The target is a fibronectin type-III domain of human receptor-type tyrosine-protein phosphatase beta, with the sequence: PEPVKDLTLRNRSTEDLHVTWSGANGDVDQYEIQLLFNDMKVFPPFHLVNTATEYRFTSLTPGRQYKILVLTISGDVQQSAFIEGFTV

The starting antibody Fv, numbered sequentially along its heavy (H:) and light (L:) chains, is: VH: QVQLQQWGAGLLKPSETLSLTCAVYGGSVRTYYWSWIRQPPGKGLEWIGEIYNRRDINYNPSLKSRVTMSVDTSKNQFSLKVSSVTAADTAVYFCARFNHYRGALDVWGKGTTVTVSS VL: QSVLTQPPSASGTPGQRVSISCSGSSSNIEISPVWWYQQLPGTAPKLLIFINKKRPSGVPDRFSGSKSGTSASLAISGLRSEDEADYYCAAWEVRSESIVFGTGTKVTVL

Predicted complex (target, then binder):
Amino acid sequence: PEPVKDLTLRNRSTEDLHVTWSGANGDVDQYEIQLLFNDMKVFPPFHLVNTATEYRFTSLTPGRQYKILVLTISGDVQQSAFIEGFTV
Amino acid sequence: QVQLQQWGAGLLKPSETLSLTCAVYGGSVRTYYWSWIRQPPGKGLEWIGEIYNRRDINYNPSLKSRVTMSVDTSKNQFSLKVSSVTAADTAVYFCARFNHYRGALDVWGKGTTVTVSS
Amino acid sequence: QSVLTQPPSASGTPGQRVSISCSGSSSNIEISPVWWYQQLPGTAPKLLIFINKKRPSGVPDRFSGSKSGTSASLAISGLRSEDEADYYCAAWEVRSESIVFGTGTKVTVL
């Protein structure tokens, strides 16, 4: 599979980060979302359906830089894209 | 609304394997992470682990060597096995759904009492 | 492995406010989500608070959650007899990538 396209931070606040993307090319079974701080997964990872194009994290800690990973999953293979977001 | 029904053998001898099953109604077992949690008599809750589909598995480190989880998509069920049980494994066992839109374990089964004889 | 520490009991009379503390660490409560569960005798836990302070539909607004540093708190205002139950906090633990529960607090309505 290929990574998602146009992974973009659309909005941020003191506690929220909103990301959007365009679907990955090729066969996609689902996406996995990870929220990282200092390379630690600070939110339980979860999956979204293959038609998903956005997600909004809420109740985050203000003043932190997070990394948001969107993994494209197809069978036993995956690819990732990431973006960094900073809560105010 | 998603509902969970769970079952399995309730009385075991030491060294046997505990096996529990949870059926998912009103939704697909493929959509969410699914967890097992246990509660020894008169004690608190202990998270055992989680599974997504047949691949993404996290186990409580203190139990990892003895725990196996699985998903049967054709039956819309997920299961727990705990090997080499002892009296310390006596507990009520719950299955539960992790709902990623809430970020929480939000739907729980009613519990299955498992007793391991001494 | 980390455990979240709660007082074993708390009590109040009807109408009073009761608070339950939940002490954790920099690897869980401080940086990750906190949940609260209510467990009536003989039943499965019920989600009361998710992601630190949010309430599911059907949970009265007299239940509120907060956190500061490595500690979280559940407050029950306007205490009622039906609030007599065990209460558990839970948090995501980054070191083990797992959910950890608190030791539990039995709330008694006097």

Every structure and binding outcome described here comes from computation rather than experiment.

Per the model, H:Y33→L probably does not alter affinity for the target. In CDR-H1, the tyrosine rests against F46 and H47 of the target, whose residues carry no prefix. Leucine keeps only H47, while H:F98 picks up F46, which may compensate. The starting antibody remains the working design.

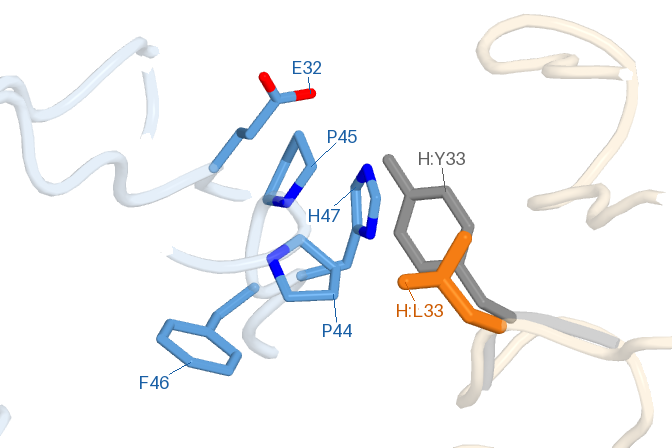
H:Y33→L is shown with the old side chain in gray, the new one in orange, and target residues E32 and P44 to H47 in blue. Each close-up shows one of several predicted models, with close polar atoms joined by dashes; the text counts only contacts that most of the models share.

In the predictions, H:Y101→V appears to compromise binding severely. This CDR-H3 tyrosine lies against L48, which a short, branched valine may be unable to reach. The variant cannot be placed reliably on the target, however, so that explanation is tentative.

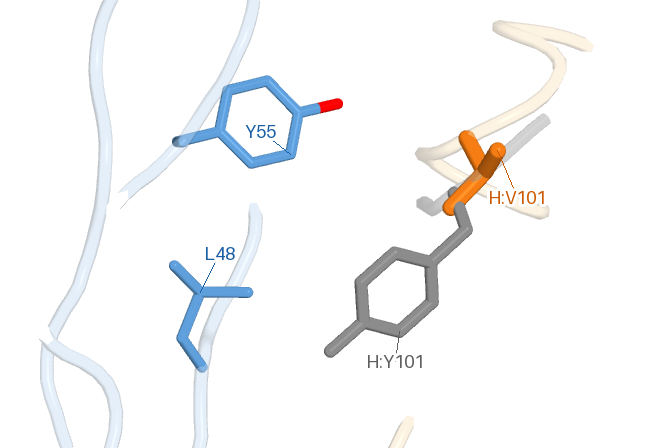
H:Y101→V is shown beside target residues L48 and Y55.

For L:I51→L, the computed result is a gain over the working design. Isoleucine in CDR-L2 touches F43 and S59, whereas leucine gives up F43, stays against S59 and hydrogen-bonds to it through its own backbone. Elsewhere, H:R55 acquires a salt bridge with E32 and a hydrogen bond to Q78, suggesting that the altered branching lets the whole antibody settle differently. The substitution is carried forward.

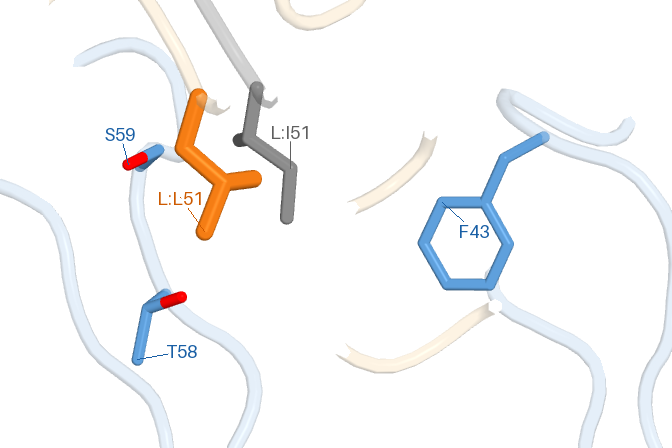
L:I51→L is shown with target residues F43, T58 and S59.

On this new background, H:Y33→L yields a binder predicted to be far tighter. The tyrosine now lies against P45 and hydrogen-bonds to its backbone, while leucine sits on P44. The H:Y52–Q30 and H:F98–F46 packing contacts also form, as does a hydrogen bond from H:D56 to H47. The smaller side chain plausibly lets its neighbours approach the target, a benefit that depends on context, since the same substitution is neutral in the starting antibody. It joins the working design.

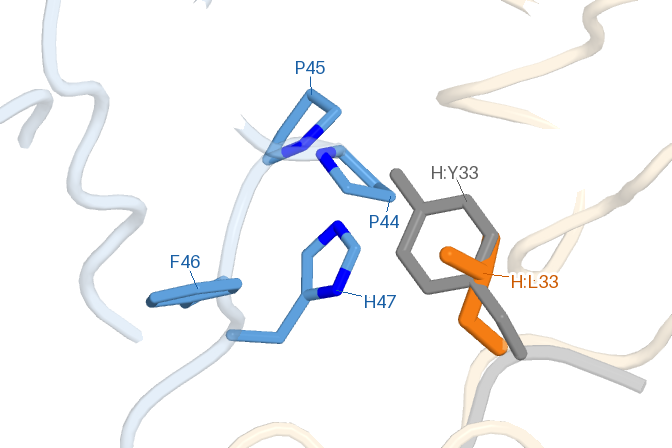
H:Y33→L is shown with target residues P44, P45, F46 and H47.

With H:R55→H/H:D56→I/L:W92→D, the modelled interaction is badly undermined. The original arginine engages E32, I73 and Q78, the aspartate bonds to H47, and the tryptophan covers V42 to P44 while bonding to the K41 backbone. Placing a carboxylate on that nonpolar patch could be costly, but no dependable pose emerges and the blame cannot be apportioned.

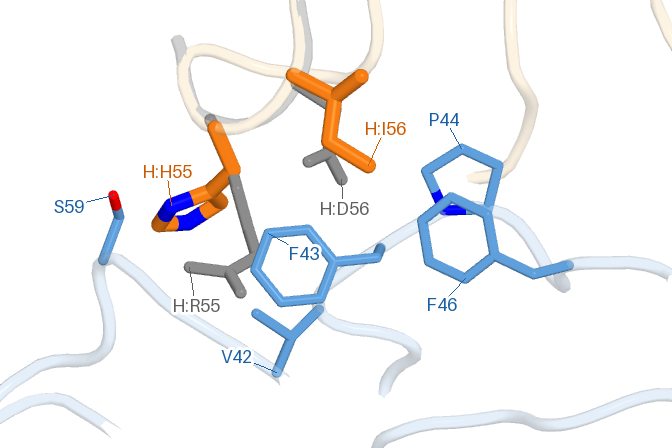
H:R55→H/H:D56→I is shown with the old binder laid onto the new pose, alongside target residues V42 to P44, F46 and S59.

Relative to the working design, H:F98→L makes the antibody a much poorer predicted binder. The CDR-H3 phenylalanine spans P44 and F46, but leucine reaches only F46, and H:L33 also leaves P44. A broad aromatic face seems better suited to covering the proline and the target's ring together.

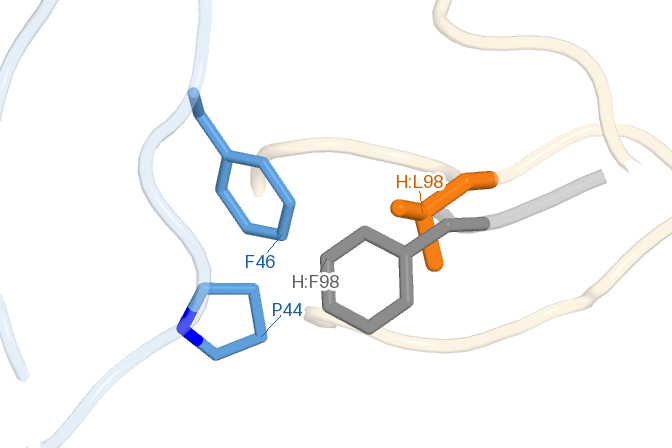
H:F98→L is shown with target residues P44 and F46.

According to the model, H:R55→K probably lowers affinity sharply. Arginine in CDR-H2 pairs with E32, lies along I73 and hydrogen-bonds to Q78, whereas lysine turns to D76 and the G75 backbone. Positive charge alone therefore seems insufficient, perhaps because the flat guanidinium group can serve E32 and Q78 at once.

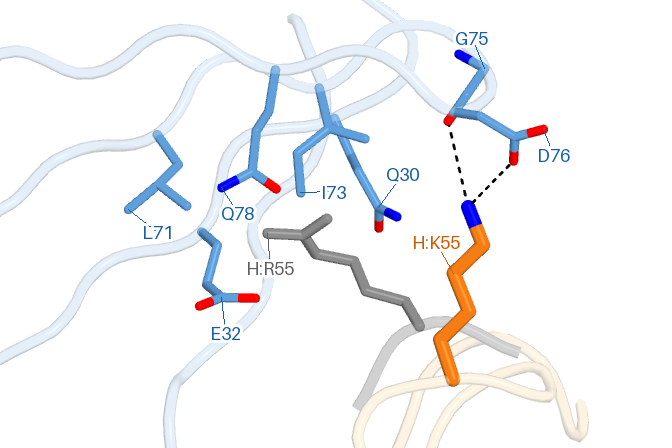
H:R55→K is shown among target residues including E32, I73, G75, D76 and Q78.

H:Y52→R appears to weaken computed binding greatly. The tyrosine hydrogen-bonds to Q30 and rests on Q30 and H47. Arginine abandons Q30, bonds to H47 and forms a salt bridge with E32, while H:R55 loses E32, I73 and Q78. The two arginines may compete for one carboxylate, so that the new ion pair displaces a more useful network.

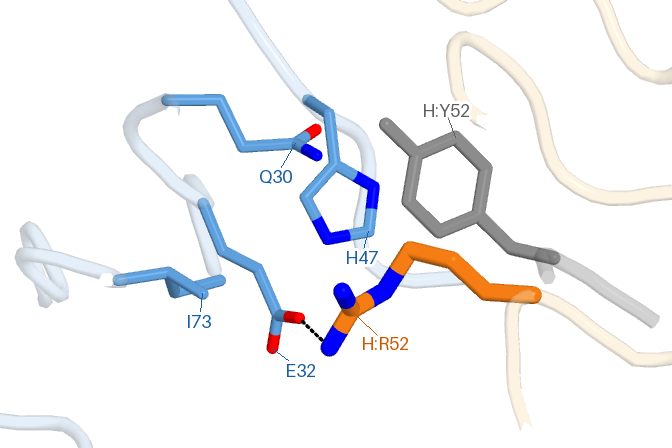
H:Y52→R is shown with target residues Q30, E32, H47 and I73.

When L:S32→P is examined, the result is a loss of predicted binding. The CDR-L1 serine hydrogen-bonds to the V42 backbone, whereas proline, which has no donor, only grazes that residue. L:V94 also slips off V42, and the looser hold there may account for the loss.

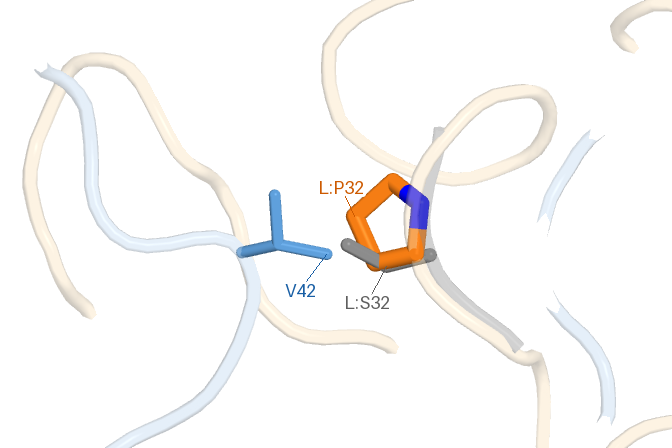
L:S32→P is shown next to target residue V42.

The L:P33→M variant is modelled as a looser binder than the working design. Both side chains lie against F43, so the local contacts do not explain the result. H:L33 loses P44 and H:R55 loses E32 and I73, possibly because removing a rigid proline alters how the antibody sits.

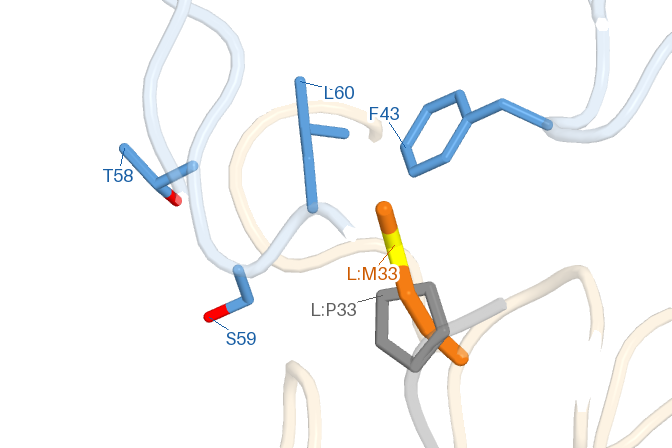
L:P33→M is shown with target residues F43, T58, S59 and L60.

Owing to H:E50→I, the interaction is predicted to weaken. Neither side chain does more than brush P44, but H:Y52 moves from Q30 towards P44 and P45, and H:L33 loses P44. The glutamate may therefore matter indirectly, by positioning its neighbours.

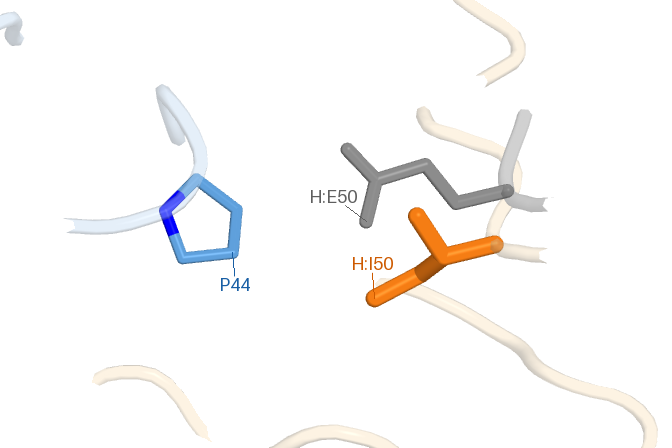
H:E50→I is shown near target residue P44.

Compared with the working design, H:D56→N is expected to make a much poorer binder. The aspartate sits near the like charge of E32, but it also hydrogen-bonds to H47. Asparagine only skims Q30, E32 and H47, and H:R55 switches from E32 to D76. Any relief of repulsion is apparently outweighed by the lost bond and the displaced arginine.

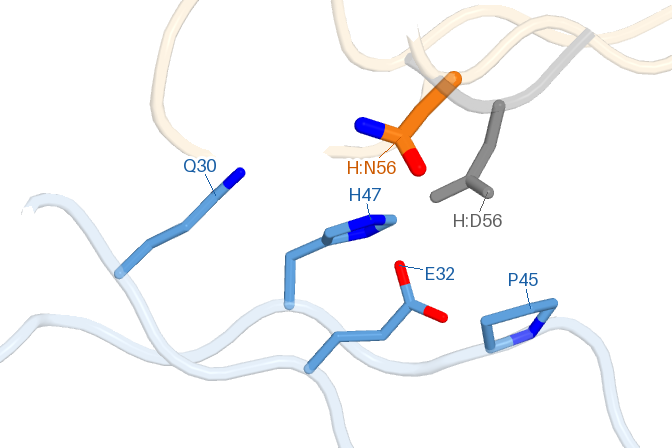
H:D56→N is shown with target residues Q30, E32, P45 and H47.

Per the model, H:Y52→R/L:W92→F/L:V94→F probably reduces affinity by a large margin. H:R52 exchanges the Q30 contacts for hydrogen bonds to H47 and the P45 backbone. L:F92 still covers V42 to P44 but, lacking the indole NH, loses the bond to the K41 backbone, and L:F94 meets M40 and V42 as valine does. H:R55 again leaves E32. Because H:Y52→R is very damaging alone, the light-chain substitutions cannot be judged separately.

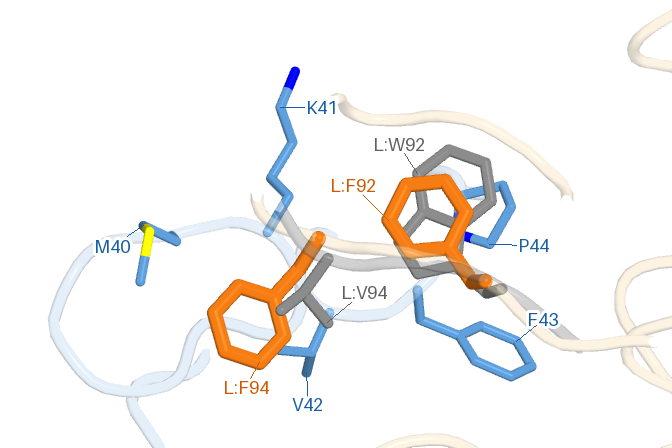
L:W92→F/L:V94→F is shown along target residues M40 to P44.

In the calculations, H:D56→L appears to impair binding heavily. Leucine forfeits the hydrogen bond to H47 and finds no lasting partner, while the H:Y52–Q30 hydrogen bond and H:R55–E32 salt bridge disappear. As with asparagine, the likely cost is removing a contact without supplying another.

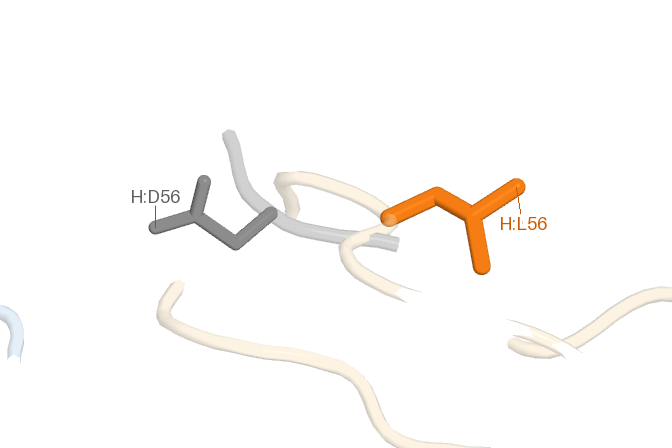
H:D56→L is shown with the old binder laid onto the new pose and no target residue near enough to draw.

For H:D56→Y/L:S32→P/L:V94→M, the result is a gain in predicted binding over the working design. H:Y56 gives up the H47 bond, but it removes the like charge near E32 and rests on P45, with H:R55 keeping its partners. L:P32 again loses the bond to the V42 backbone. The long, flexible L:M94 adds F37 and K41 to valine's contacts with M40 and V42. The extra packing plausibly outweighs a proline that is unfavourable alone, although neither the tyrosine nor the methionine can be credited individually. All three are carried forward.

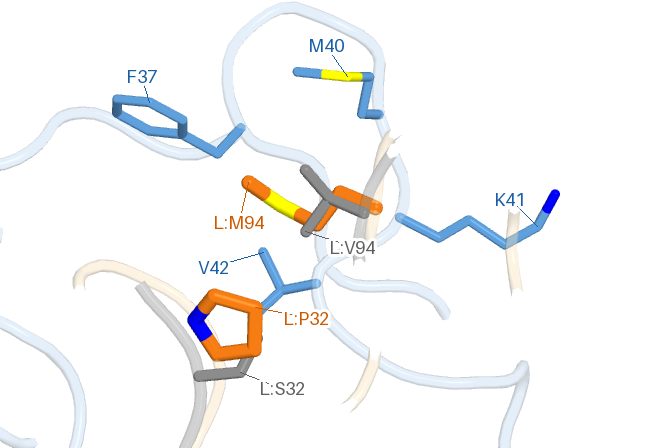
L:V94→M/L:S32→P is shown with target residues F37, M40, K41 and V42.

H:Y52→E gives a binder predicted to be on a par with the working design. Glutamate loses the tyrosine's contacts with Q30 but stays against H47 and hydrogen-bonds to it, while H:R55 takes over Q30. Unlike arginine at this position, it leaves the H:R55–E32 pair intact, which may explain why it is tolerated. The tyrosine is retained.

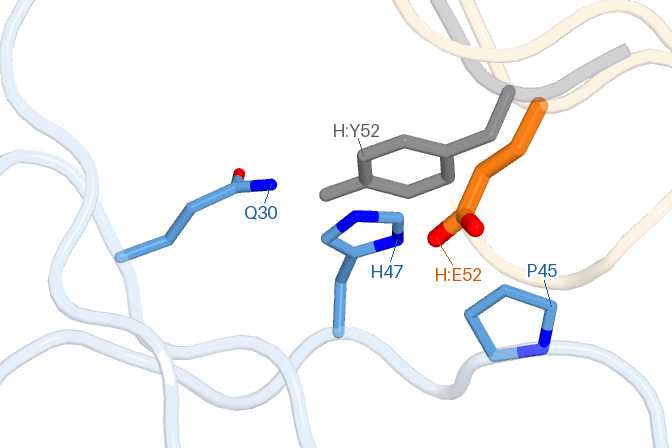
H:Y52→E is shown with target residues Q30, P45 and H47.

With H:T31→S/H:N53→L/L:L51→G, the modelled interaction is essentially undisturbed in strength. Neither heavy-chain position holds a stable target contact before or after. L:G51 replaces leucine's packing against S59 with a backbone hydrogen bond, and new L:K53–E15 and L:K54–T58 interactions may offset the missing side chain. These substitutions are not adopted.

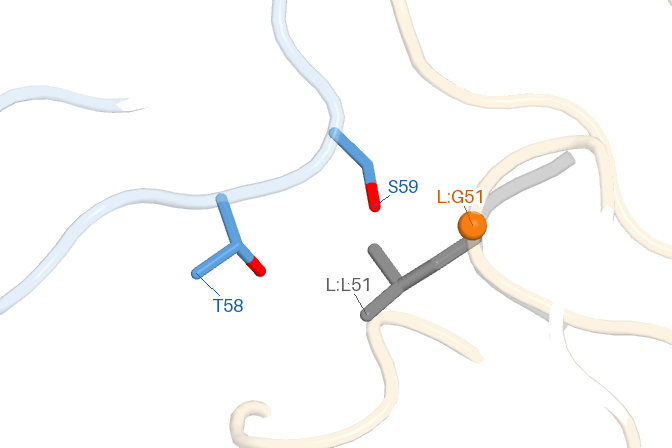
L:L51→G is shown beside target residues T58 and S59.

The best design overall carries H:Y33→L/H:D56→Y/L:S32→P/L:I51→L/L:V94→M. It is predicted to bind far better than the starting antibody, and its interface is modelled with confidence.

Its sequence is: VH: QVQLQQWGAGLLKPSETLSLTCAVYGGSVRTYLWSWIRQPPGKGLEWIGEIYNRRYINYNPSLKSRVTMSVDTSKNQFSLKVSSVTAADTAVYFCARFNHYRGALDVWGKGTTVTVSS VL: QSVLTQPPSASGTPGQRVSISCSGSSSNIEIPPVWWYQQLPGTAPKLLIFLNKKRPSGVPDRFSGSKSGTSASLAISGLRSEDEADYYCAAWEMRSESIVFGTGTKVTVL

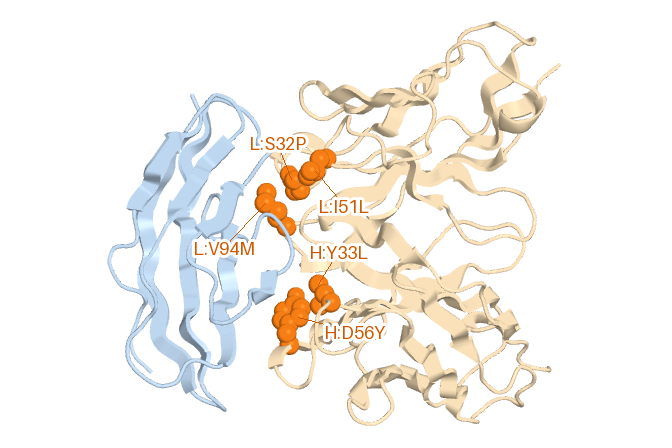
The whole final complex is shown with the target in pale blue, the binder in pale orange, and side chains that differ from the start as orange spheres.

Against this target, the predictions favour a binder that covers F37 and the largely nonpolar stretch from M40 to F46 with well-fitted hydrophobic side chains. The aromatic H:F98 spans P44 and F46, L:W92 covers V42 to P44, and H:Y56 meets P45. Aliphatic residues complete the surface, with L:I31 and L:M94 around F37 and V42, and H:L33 on P44, where it helps once L:L51 is in place beside S59. Tyrosine is also strongly preferred to valine at H:101, although the final contacts do not show why.

Around this core, the predictions favour specific polar partners, above all arginine at H:55 for E32 and Q78. H:52 accepts tyrosine or glutamate against H47, H:H100 engages F46 and Y55, and the acidic L:E30 and L:E97 pair with R64 and K41, respectively. The changes to avoid are lysine at H:55, a competing arginine at H:52, leucine in place of the H:98 ring, and a residue at H:56 that finds no firm partner. H:E50→I, L:P33→M and L:S32→P on its own carry smaller predicted penalties, so even positions with few direct contacts call for care.